Shaping a nanobody against a GIY-YIG nuclease

Our starting design is a nanobody of 120 residues, set against a helical stretch of a GIY-YIG nuclease family protein from Burkholderiales. The structures are all modelled, so please take every effect on binding as a prediction.

The target sequence is: MATSPVLPSGAAAQRRALIRHYKDNPPPMGVYAVRCDAAQLVCVQSSMNLPGAFNRDQFQLRMGGHPDRPLQQAWHTYGEAALRFEVLDTLKRRADATDADYRSELAALRALWHEELAP

The starting nanobody is: QVQLQESGGGLVQAGGSLRLSCAASGSTLSIYIVGWYRQAPGKEREQVAGINIDGSTMYADSVKGRFTISRDNDTVYLQMNSLKPEDTAVYYCAAYKPIGLGSSGDNSYWGQGTQVTVSS

Predicted complex (target, then binder):
């Protein structure tokens, strides 16, 4: 798992340092689940940036704008502590693959996990 | 751990503007998700605006076009323009740790709130 960089002061310097860090240490990609056992919900998604995806989902849920409406309702009803984020599978980077290749592979992998976790 | 302090609230005429600030004592907000929430008497606390660590923002429909959330180094602001009496509430700042692959447990911090009162 890639760690968050130690950011220098100033917004522009922080952005430049973050870009350099990800260039040298690309974030893990894969398939993950957001679960709420109390609501019997499992939301399966894929991402080329797993830490970023977890953060985006959390941001959307906290602001009331998550696109998975049952998940958003579960967050409202049961609270943040009732939701769990779990990495289901990872996809390793290869020198000869493009972003489009990865997105295609991730979509297929997500579909397999979605079917596996379906009730 | 992180303690948040809101400031900038007060009494303002309808149509006026206020700028709220949120700062953390002994820490920086630049690595947190930050949200502004408000609660009017007898109502549930509602989200108002949020800013993610990548700078993306979200707004409640009731404030879009009138409120702007921004971040300047370690301080998060809420610029509130064209204020209406229905914006009257206690406004809270909340900061959330990113839920990265290794994060767990309590990841939120809340301020004590600042009163905003919009008179007719």
């Amino acid at each position: 798992m890639a760690t968050s960089p130690v950011l220098p002061s100033g917004a522009a310097a922080q952005r430049r340092a973050l870009i350099r860090h990800y260039k040298d240490n690309p974030p893990p990609m894969g398939v993950y689940a957001v679960r709420c056992d109390a609501a019997q919900l499992v939301c399966v998604q894929s991402s080329m940036n797993l830490p970023g995806a977890f953060n985006r989902d959390q941001f959307q849920l906290r602001m009331g704008g998550h696109p998975d409406r049952p998940l958003q309702q579960a967050w409202h009803t049961y609270g943040e502590a009732a939701l769990r984020f779990e990495v289901l599978d990872t996809l390793k980077r290869r020198a000869d693959a493009t972003d489009a290749d990865y997105r295609s592979e991730l979509a297929a992998l997500r579909a397999l996990w979605h079917e596996e976790l379906a009730p | 751990q992180v303690q948040l302090q809101e400031s900038g609230g007060g009494l303002v005429q309808a149509g006026g503007s206020l700028r709220l600030s949120c700062a953390a004592s002994g820490s920086t907000l630049s690595i947190y998700i930050v949200g502004w929430y408000r609660q009017a008497p007898g109502k549930e606390r509602e989200q108002v605006a949020g800013i993610n660590i990548d700078g993306s923002t979200m707004y409640a429909d009731s404030v879009k076009g009138r409120f702007t959330i921004s971040r300047d180094n370690d301080t998060v602001y809420l610029q509130m323009n064209s204020l209406k009496p229905e914006d009257t509430a206690v406004y809270y700042c909340a900061a959330y740790k990113p839920i990265g692959l290794g994060s767990s447990g309590d990841n939120s911090y809340w301020g004590q709130g600042t009163q905003v009162t919009v008179s007719s």

Numbering runs sequentially along each chain, without an antibody scheme. The binder's Ile33, in CDR1, rests on target Asn55 and Phe59. From CDR2, Asn52 and Ile53 meet the same patch, while Met58 covers target Phe59, Gln60, Met63 and Gly65. Framework residues Tyr37 and Gln47 reach target Met63, and Tyr37 also hydrogen-bonds to the backbone of Arg62. In CDR3, Tyr96 lies against target Arg62, Ile99 against Phe54, Gln58 and Phe85, and Leu101 against Leu50, Pro51 and Phe54. Every substitution is in the binder, and each variant is built on, and compared with, the running best.

The p.Ile51Phe variant shows much poorer predicted binding. Ile51, in CDR2, only grazes target Phe59, yet with phenylalanine there the model cannot place the binder reliably. So light a contact hardly explains the loss; perhaps the larger ring disturbs the loop's own packing. Isoleucine stays.

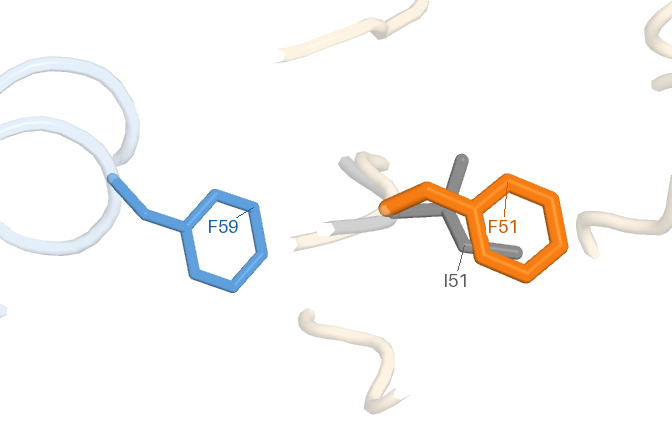
Here p.Ile51Phe is laid onto the earlier pose near target Phe59, with the old side chain gray, the new one orange and target residues blue. Here and below, any dashes link polar atoms that lie close in one sampled model; the description keeps to bonds found in a majority of the models.

One would expect the variant with p.Thr57Leu and p.Ser103Thr to bind more tightly than the running best. Position 57, in CDR2, brushes target Phe59 both before and after, and position 103, in CDR3, has no lasting target contact either way. The contacts leave the gain unexplained, and we cannot credit either substitution alone. Both are carried forward.

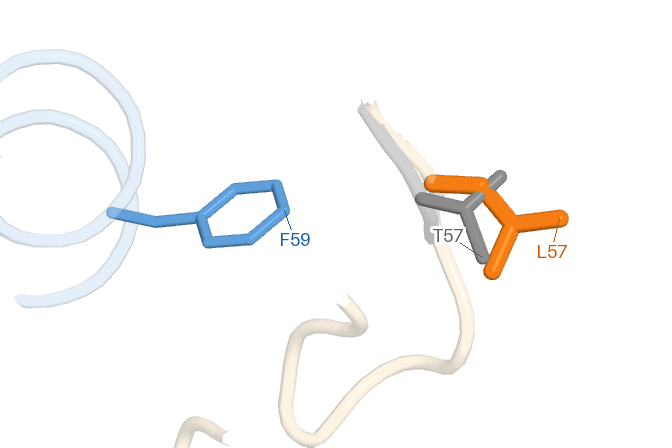
The p.Thr57Leu substitution is shown beside target Phe59.

For p.Tyr96Asp, predicted affinity is far lower than for the running best. Tyr96 lies against target Arg62, whereas the aspartate variant has no dependable placement. A negative charge might seem a natural partner for arginine, but the broad aromatic face probably matters more here, and aspartate cannot supply it.

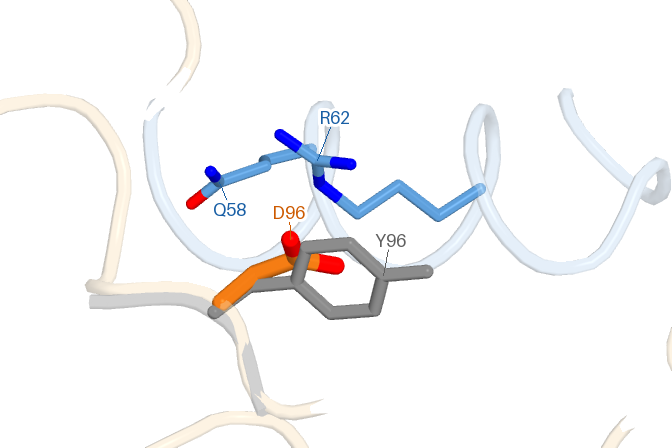
The p.Tyr96Asp variant is overlaid on the earlier pose, with target Gln58 and Arg62.

From what the model says, p.Ile99Asn likely diminishes binding a great deal. In the running best, this CDR3 isoleucine sits against target Phe54 and Phe85. With asparagine, no convincing complex emerges. A polar amide is plausibly a poor replacement for hydrocarbon beside those rings, so we keep isoleucine.

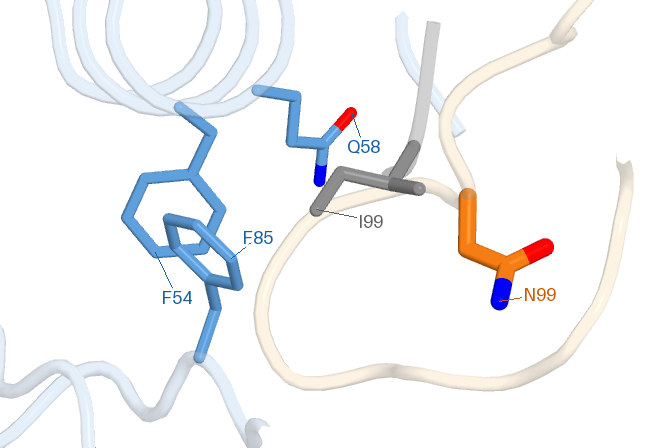
The p.Ile99Asn substitution appears among target Phe54, Gln58 and Phe85.

The p.Asn52Val variant shows far poorer binding in the prediction. Asn52 does two jobs, hydrogen-bonding to target Asn55 and leaning on Phe59. Valine is of similar size, but its side chain cannot form hydrogen bonds, which may be why the binder's position becomes uncertain. We set it aside.

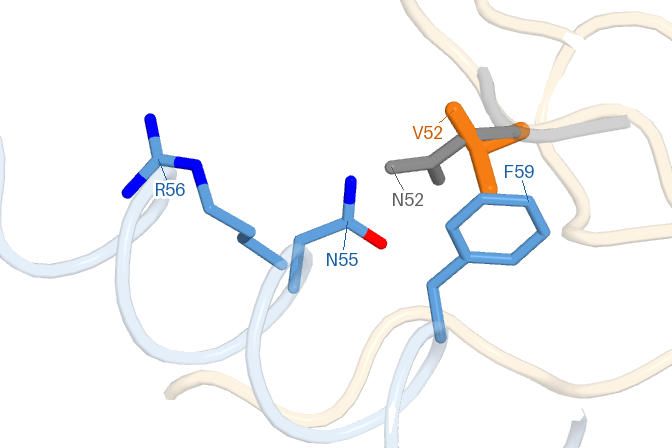
The p.Asn52Val variant is placed on the earlier pose, near target Asn55, Arg56 and Phe59.

One would expect p.Tyr96Phe to bind the target more tightly than the running best. The ring still lies against target Arg62, and only the hydroxyl is gone. Elsewhere, binder Ile99 loses touch with target Phe54. No new contact accounts for the gain, but the hydroxyl appears dispensable, and may be costly to bury. Phe96 joins the running best.

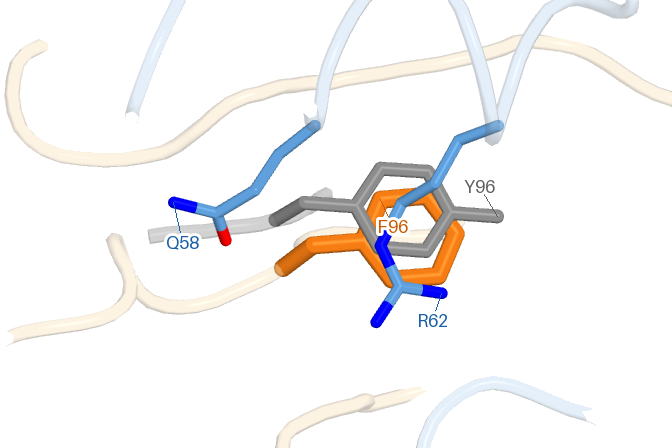
The p.Tyr96Phe substitution is drawn with target Gln58 and Arg62.

With p.Phe96Asn and p.Gly105Asp together, computed affinity is much lower, and the model finds no trustworthy arrangement. The first removes the ring from target Arg62. The second puts an acid in CDR3 where glycine just reaches target Glu80, inviting repulsion. Either could be responsible, though losing the ring echoes the aspartate variant at 96. Neither is kept.

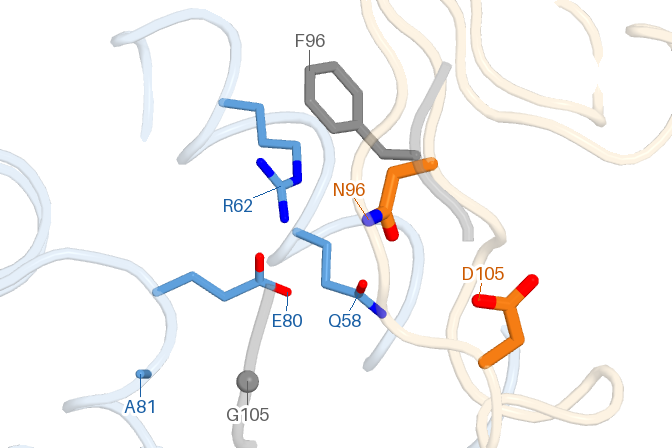
Both p.Phe96Asn and p.Gly105Asp are overlaid on the earlier pose, with target Gln58, Arg62, Glu80 and Ala81.

According to the model, p.Ser30Tyr with p.Ile99Thr likely diminishes binding sharply. In CDR1, Tyr30 skims target Leu7, where serine had no regular partner. Thr99 keeps isoleucine's backbone hydrogen bond to target Gln58, adds a side-chain one and touches Phe54, but gives up the packing against Gln58 and Phe85. The bond to the target's Arg62 backbone also passes from binder Tyr37 to Gln47. Extra hydrogen bonding may not repay lost hydrophobic packing, although the two substitutions cannot be separated. We drop both.

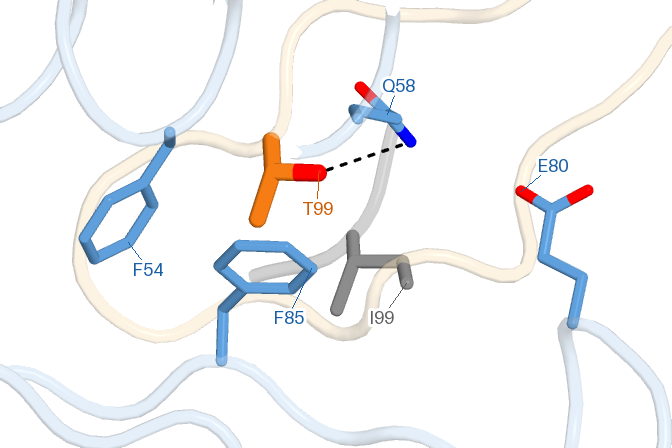
The p.Ile99Thr substitution is shown with target Phe54, Gln58, Glu80 and Phe85.

The p.Asn52Gln variant shows much poorer modelled binding, with no settled position on the target. Glutamine retains the amide that asparagine offers to target Asn55, but carries it one carbon farther out. This suggests that the site beside target Phe59 demands the right reach as well as the right chemistry. Asn52 remains.

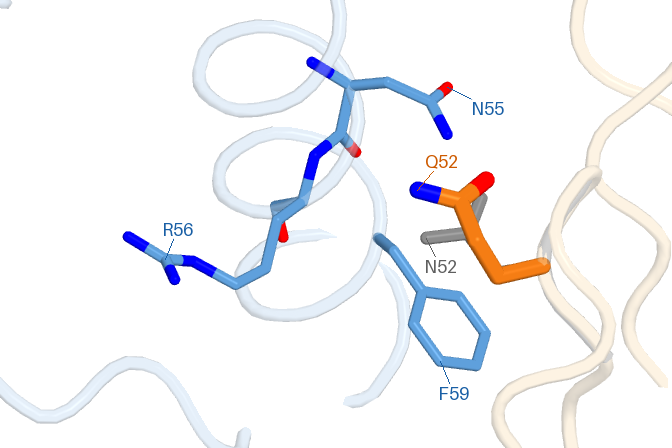
The p.Asn52Gln variant is superimposed on the earlier pose, beside target Asn55, Arg56 and Phe59.

One would expect the variant with p.Ser30Gly and p.Gly105Pro to bind about as tightly as the running best. Position 30 stays clear of the target, and proline at 105 grazes target Glu80 just as glycine does. These peripheral positions seem to tolerate the changes despite very different backbone flexibility, but the running best stands.

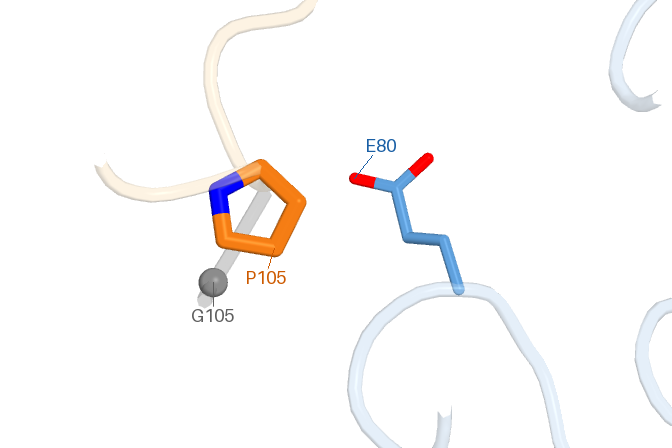
The p.Gly105Pro substitution is shown near target Glu80, with the old binder laid onto the new pose.

For p.Asn52Phe with p.Gly105Trp, predicted affinity is far lower, and the binder cannot be positioned with any assurance. Phenylalanine forfeits the hydrogen bond to target Asn55 and may crowd Phe59, while tryptophan adds bulk near target Glu80. The earlier results at 52 make that change a sufficient suspect, so we learn little about tryptophan. Both are discarded.

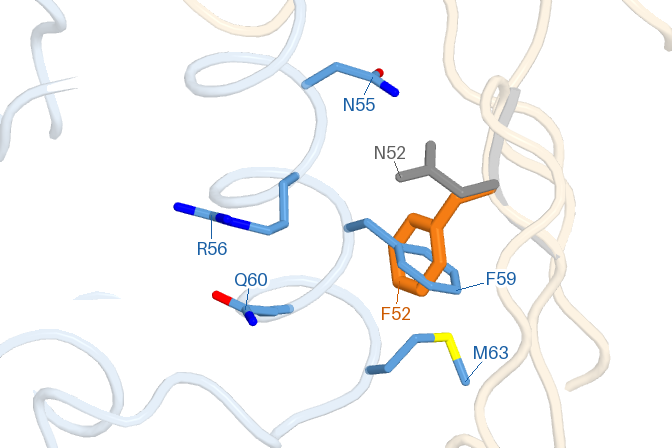
The p.Asn52Phe substitution is overlaid on the earlier pose, among target Asn55, Arg56, Phe59, Gln60 and Met63.

From what the model says, p.Asn52Glu with p.Ile99Gly likely weakens binding greatly. Glutamate replaces the short amide facing target Asn55 with a longer, charged group, and glycine removes the side chain that rests on target Gln58 and Phe85. No reliable complex results. Both positions have already proved sensitive, so we cannot apportion the loss, and keep neither change.

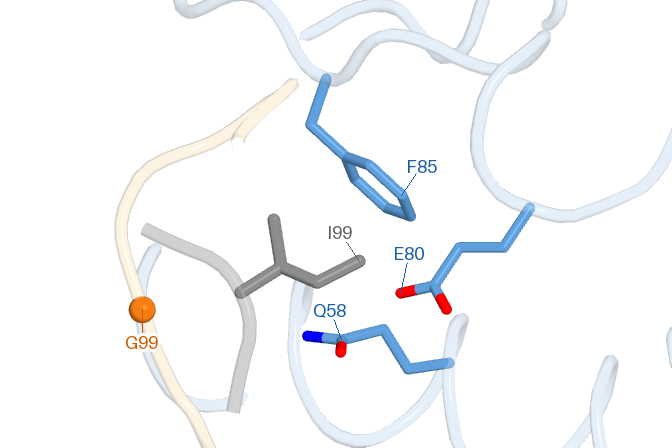
The p.Ile99Gly substitution is set on the earlier pose, with target Gln58, Glu80 and Phe85.

The variant with p.Ile31Tyr and p.Leu57Glu shows poorer predicted binding. Ile31, in CDR1, has no persistent contact, whereas tyrosine reaches Val6 and Leu7 near the target's amino terminus and hydrogen-bonds to the Leu7 backbone. Glu57, like leucine, only brushes target Phe59. Charge beside that ring, or the cost of pinning down a chain end, might outweigh the new contacts. We leave both behind.

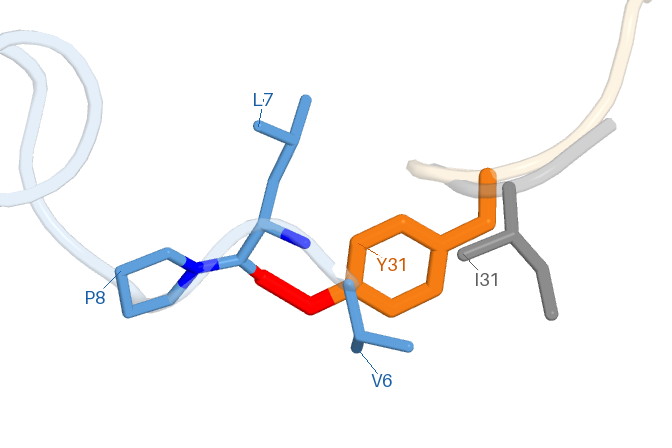
The p.Ile31Tyr substitution is drawn with target Val6, Leu7 and Pro8.

One would expect p.Ser104Leu to bind more tightly than the running best. This CDR3 serine has no stable partner, but leucine nestles among target Gln58, Trp75, Glu80 and Phe85, and its backbone hydrogen-bonds to that of Leu83. Binder Leu101 also gains contact with target Glu86. The leucine probably fills a partly aromatic hollow and steadies the loop beside the target's strand. It is carried forward.

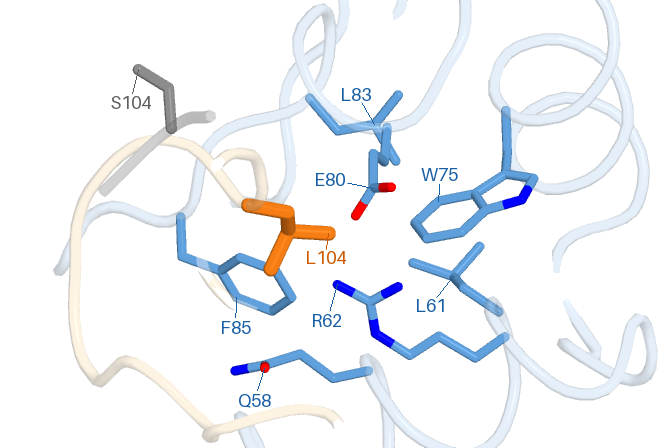
The p.Ser104Leu substitution appears among target Gln58, Leu61, Arg62, Trp75, Glu80, Leu83 and Phe85.

With p.Phe96Leu and p.Lys97Ser, computed affinity is much lower than for the running best, and the binder's placement is unresolved. Leucine remains hydrophobic but offers target Arg62 no flat ring, while serine replaces a CDR3 lysine that lightly touches target Gln58. This fits an aromatic preference at 96, though the lysine's loss may contribute. Neither is retained.

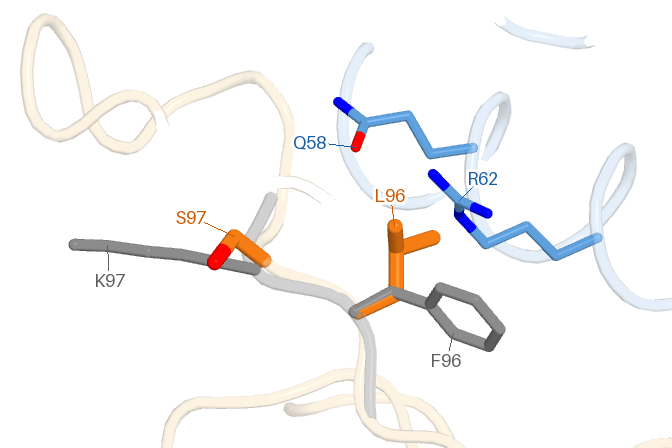
Both p.Phe96Leu and p.Lys97Ser are laid onto the earlier pose, with target Gln58 and Arg62.

The model suggests that p.Leu57Tyr with p.Thr103Tyr likely diminishes binding. Tyr57 still only skims target Phe59. Thr103 by now rests on target Ala81, and tyrosine there lies across Ala82, Leu83 and Arg84 instead. Binder Ile53 also picks up target Asn55. The broader contact does not explain the decline, and either ring might fit awkwardly. The running best is unchanged.

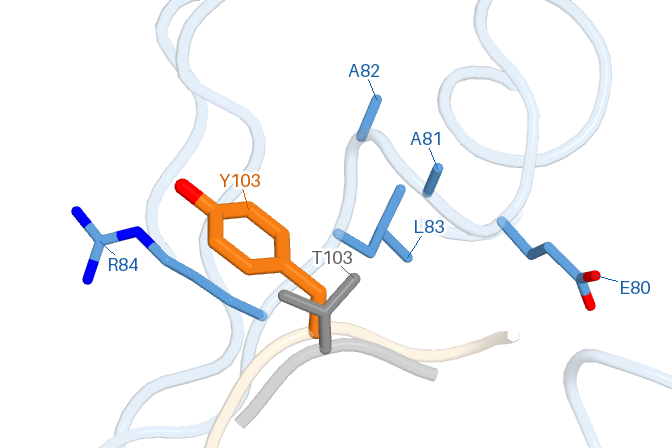
The p.Thr103Tyr substitution is shown with target Glu80, Ala81, Ala82, Leu83 and Arg84.

The p.Thr103Val variant shows essentially unchanged predicted binding. Valine has threonine's shape, with a methyl in place of the hydroxyl, and trades the contact with target Ala81 for glancing ones with Leu83 and Arg84. Neither the hydroxyl nor that particular contact seems essential. Threonine stays.

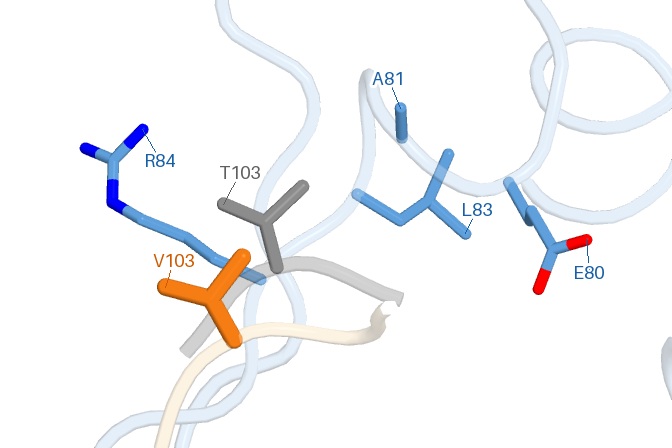
The p.Thr103Val substitution is drawn beside target Glu80, Ala81, Leu83 and Arg84.

One would expect the variant with p.Pro98Val and p.Leu101Ile to bind more tightly than the running best. In CDR3, Pro98 just reaches target Asn55 and Gln58, whereas valine sits firmly against Asn55. Ile101 keeps leucine's contact with target Val87 but lets go of Phe54 and Glu86. Both new residues branch at the beta carbon, which may favor an extended backbone along the target's strand, though their effects cannot be separated. Both are kept.

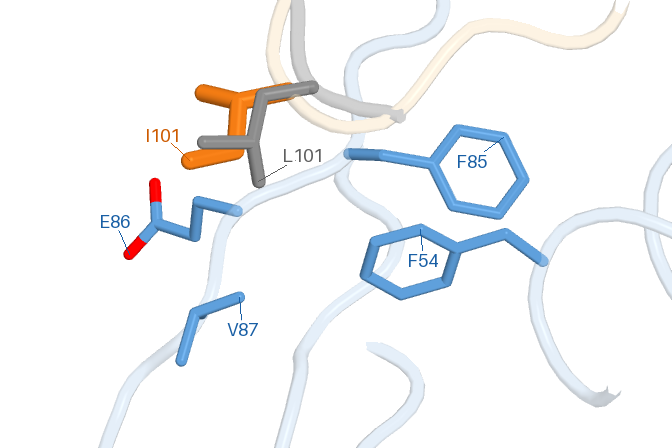
The p.Leu101Ile substitution is shown with target Phe54, Phe85, Glu86 and Val87.

That variant is the best overall. It carries p.Thr57Leu, p.Tyr96Phe, p.Pro98Val, p.Leu101Ile, p.Ser103Thr and p.Ser104Leu, has a confidently modelled interface, and is predicted to bind far better than the starting design.

Its sequence is: QVQLQESGGGLVQAGGSLRLSCAASGSTLSIYIVGWYRQAPGKEREQVAGINIDGSLMYADSVKGRFTISRDNDTVYLQMNSLKPEDTAVYYCAAFKVIGIGTLGDNSYWGQGTQVTVSS

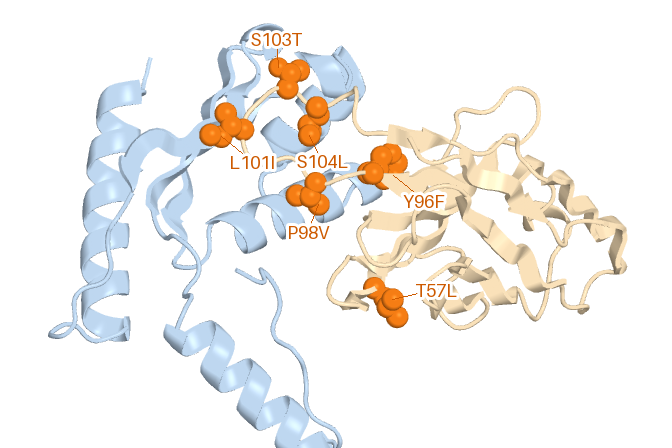
The whole final complex has the target in pale blue and the binder in pale orange, with side chains that differ from the start as orange spheres.

So what does this target want? Along its helix, the predictions favor a short amide, binder Asn52, against target Asn55 and Phe59, and an aromatic ring at 96, preferably phenylalanine, against target Arg62. They favor hydrophobic isoleucine at 99, whose backbone bonds to target Gln58. Binder Ile33, Tyr37, Gln47, Met58 and Asn107 complete this face, though none was varied.

Beside the helix, the predictions favor leucine at 104, in the hollow by target Trp75 and Phe85, with the backbones of binder Gly102 and Leu104 bonding to target Phe85 and Leu83. Val98 and Ile101 are favored as a pair, and position 103 accepts threonine or valine.

They argue against replacing Asn52, removing the ring at 96, putting polar or tiny residues at 99, or introducing phenylalanine at 51. Nor do they reward contact for its own sake: the variants that extend tyrosines from 30, 31 or 103, each alongside another substitution, reach new target residues and are still predicted to bind more weakly.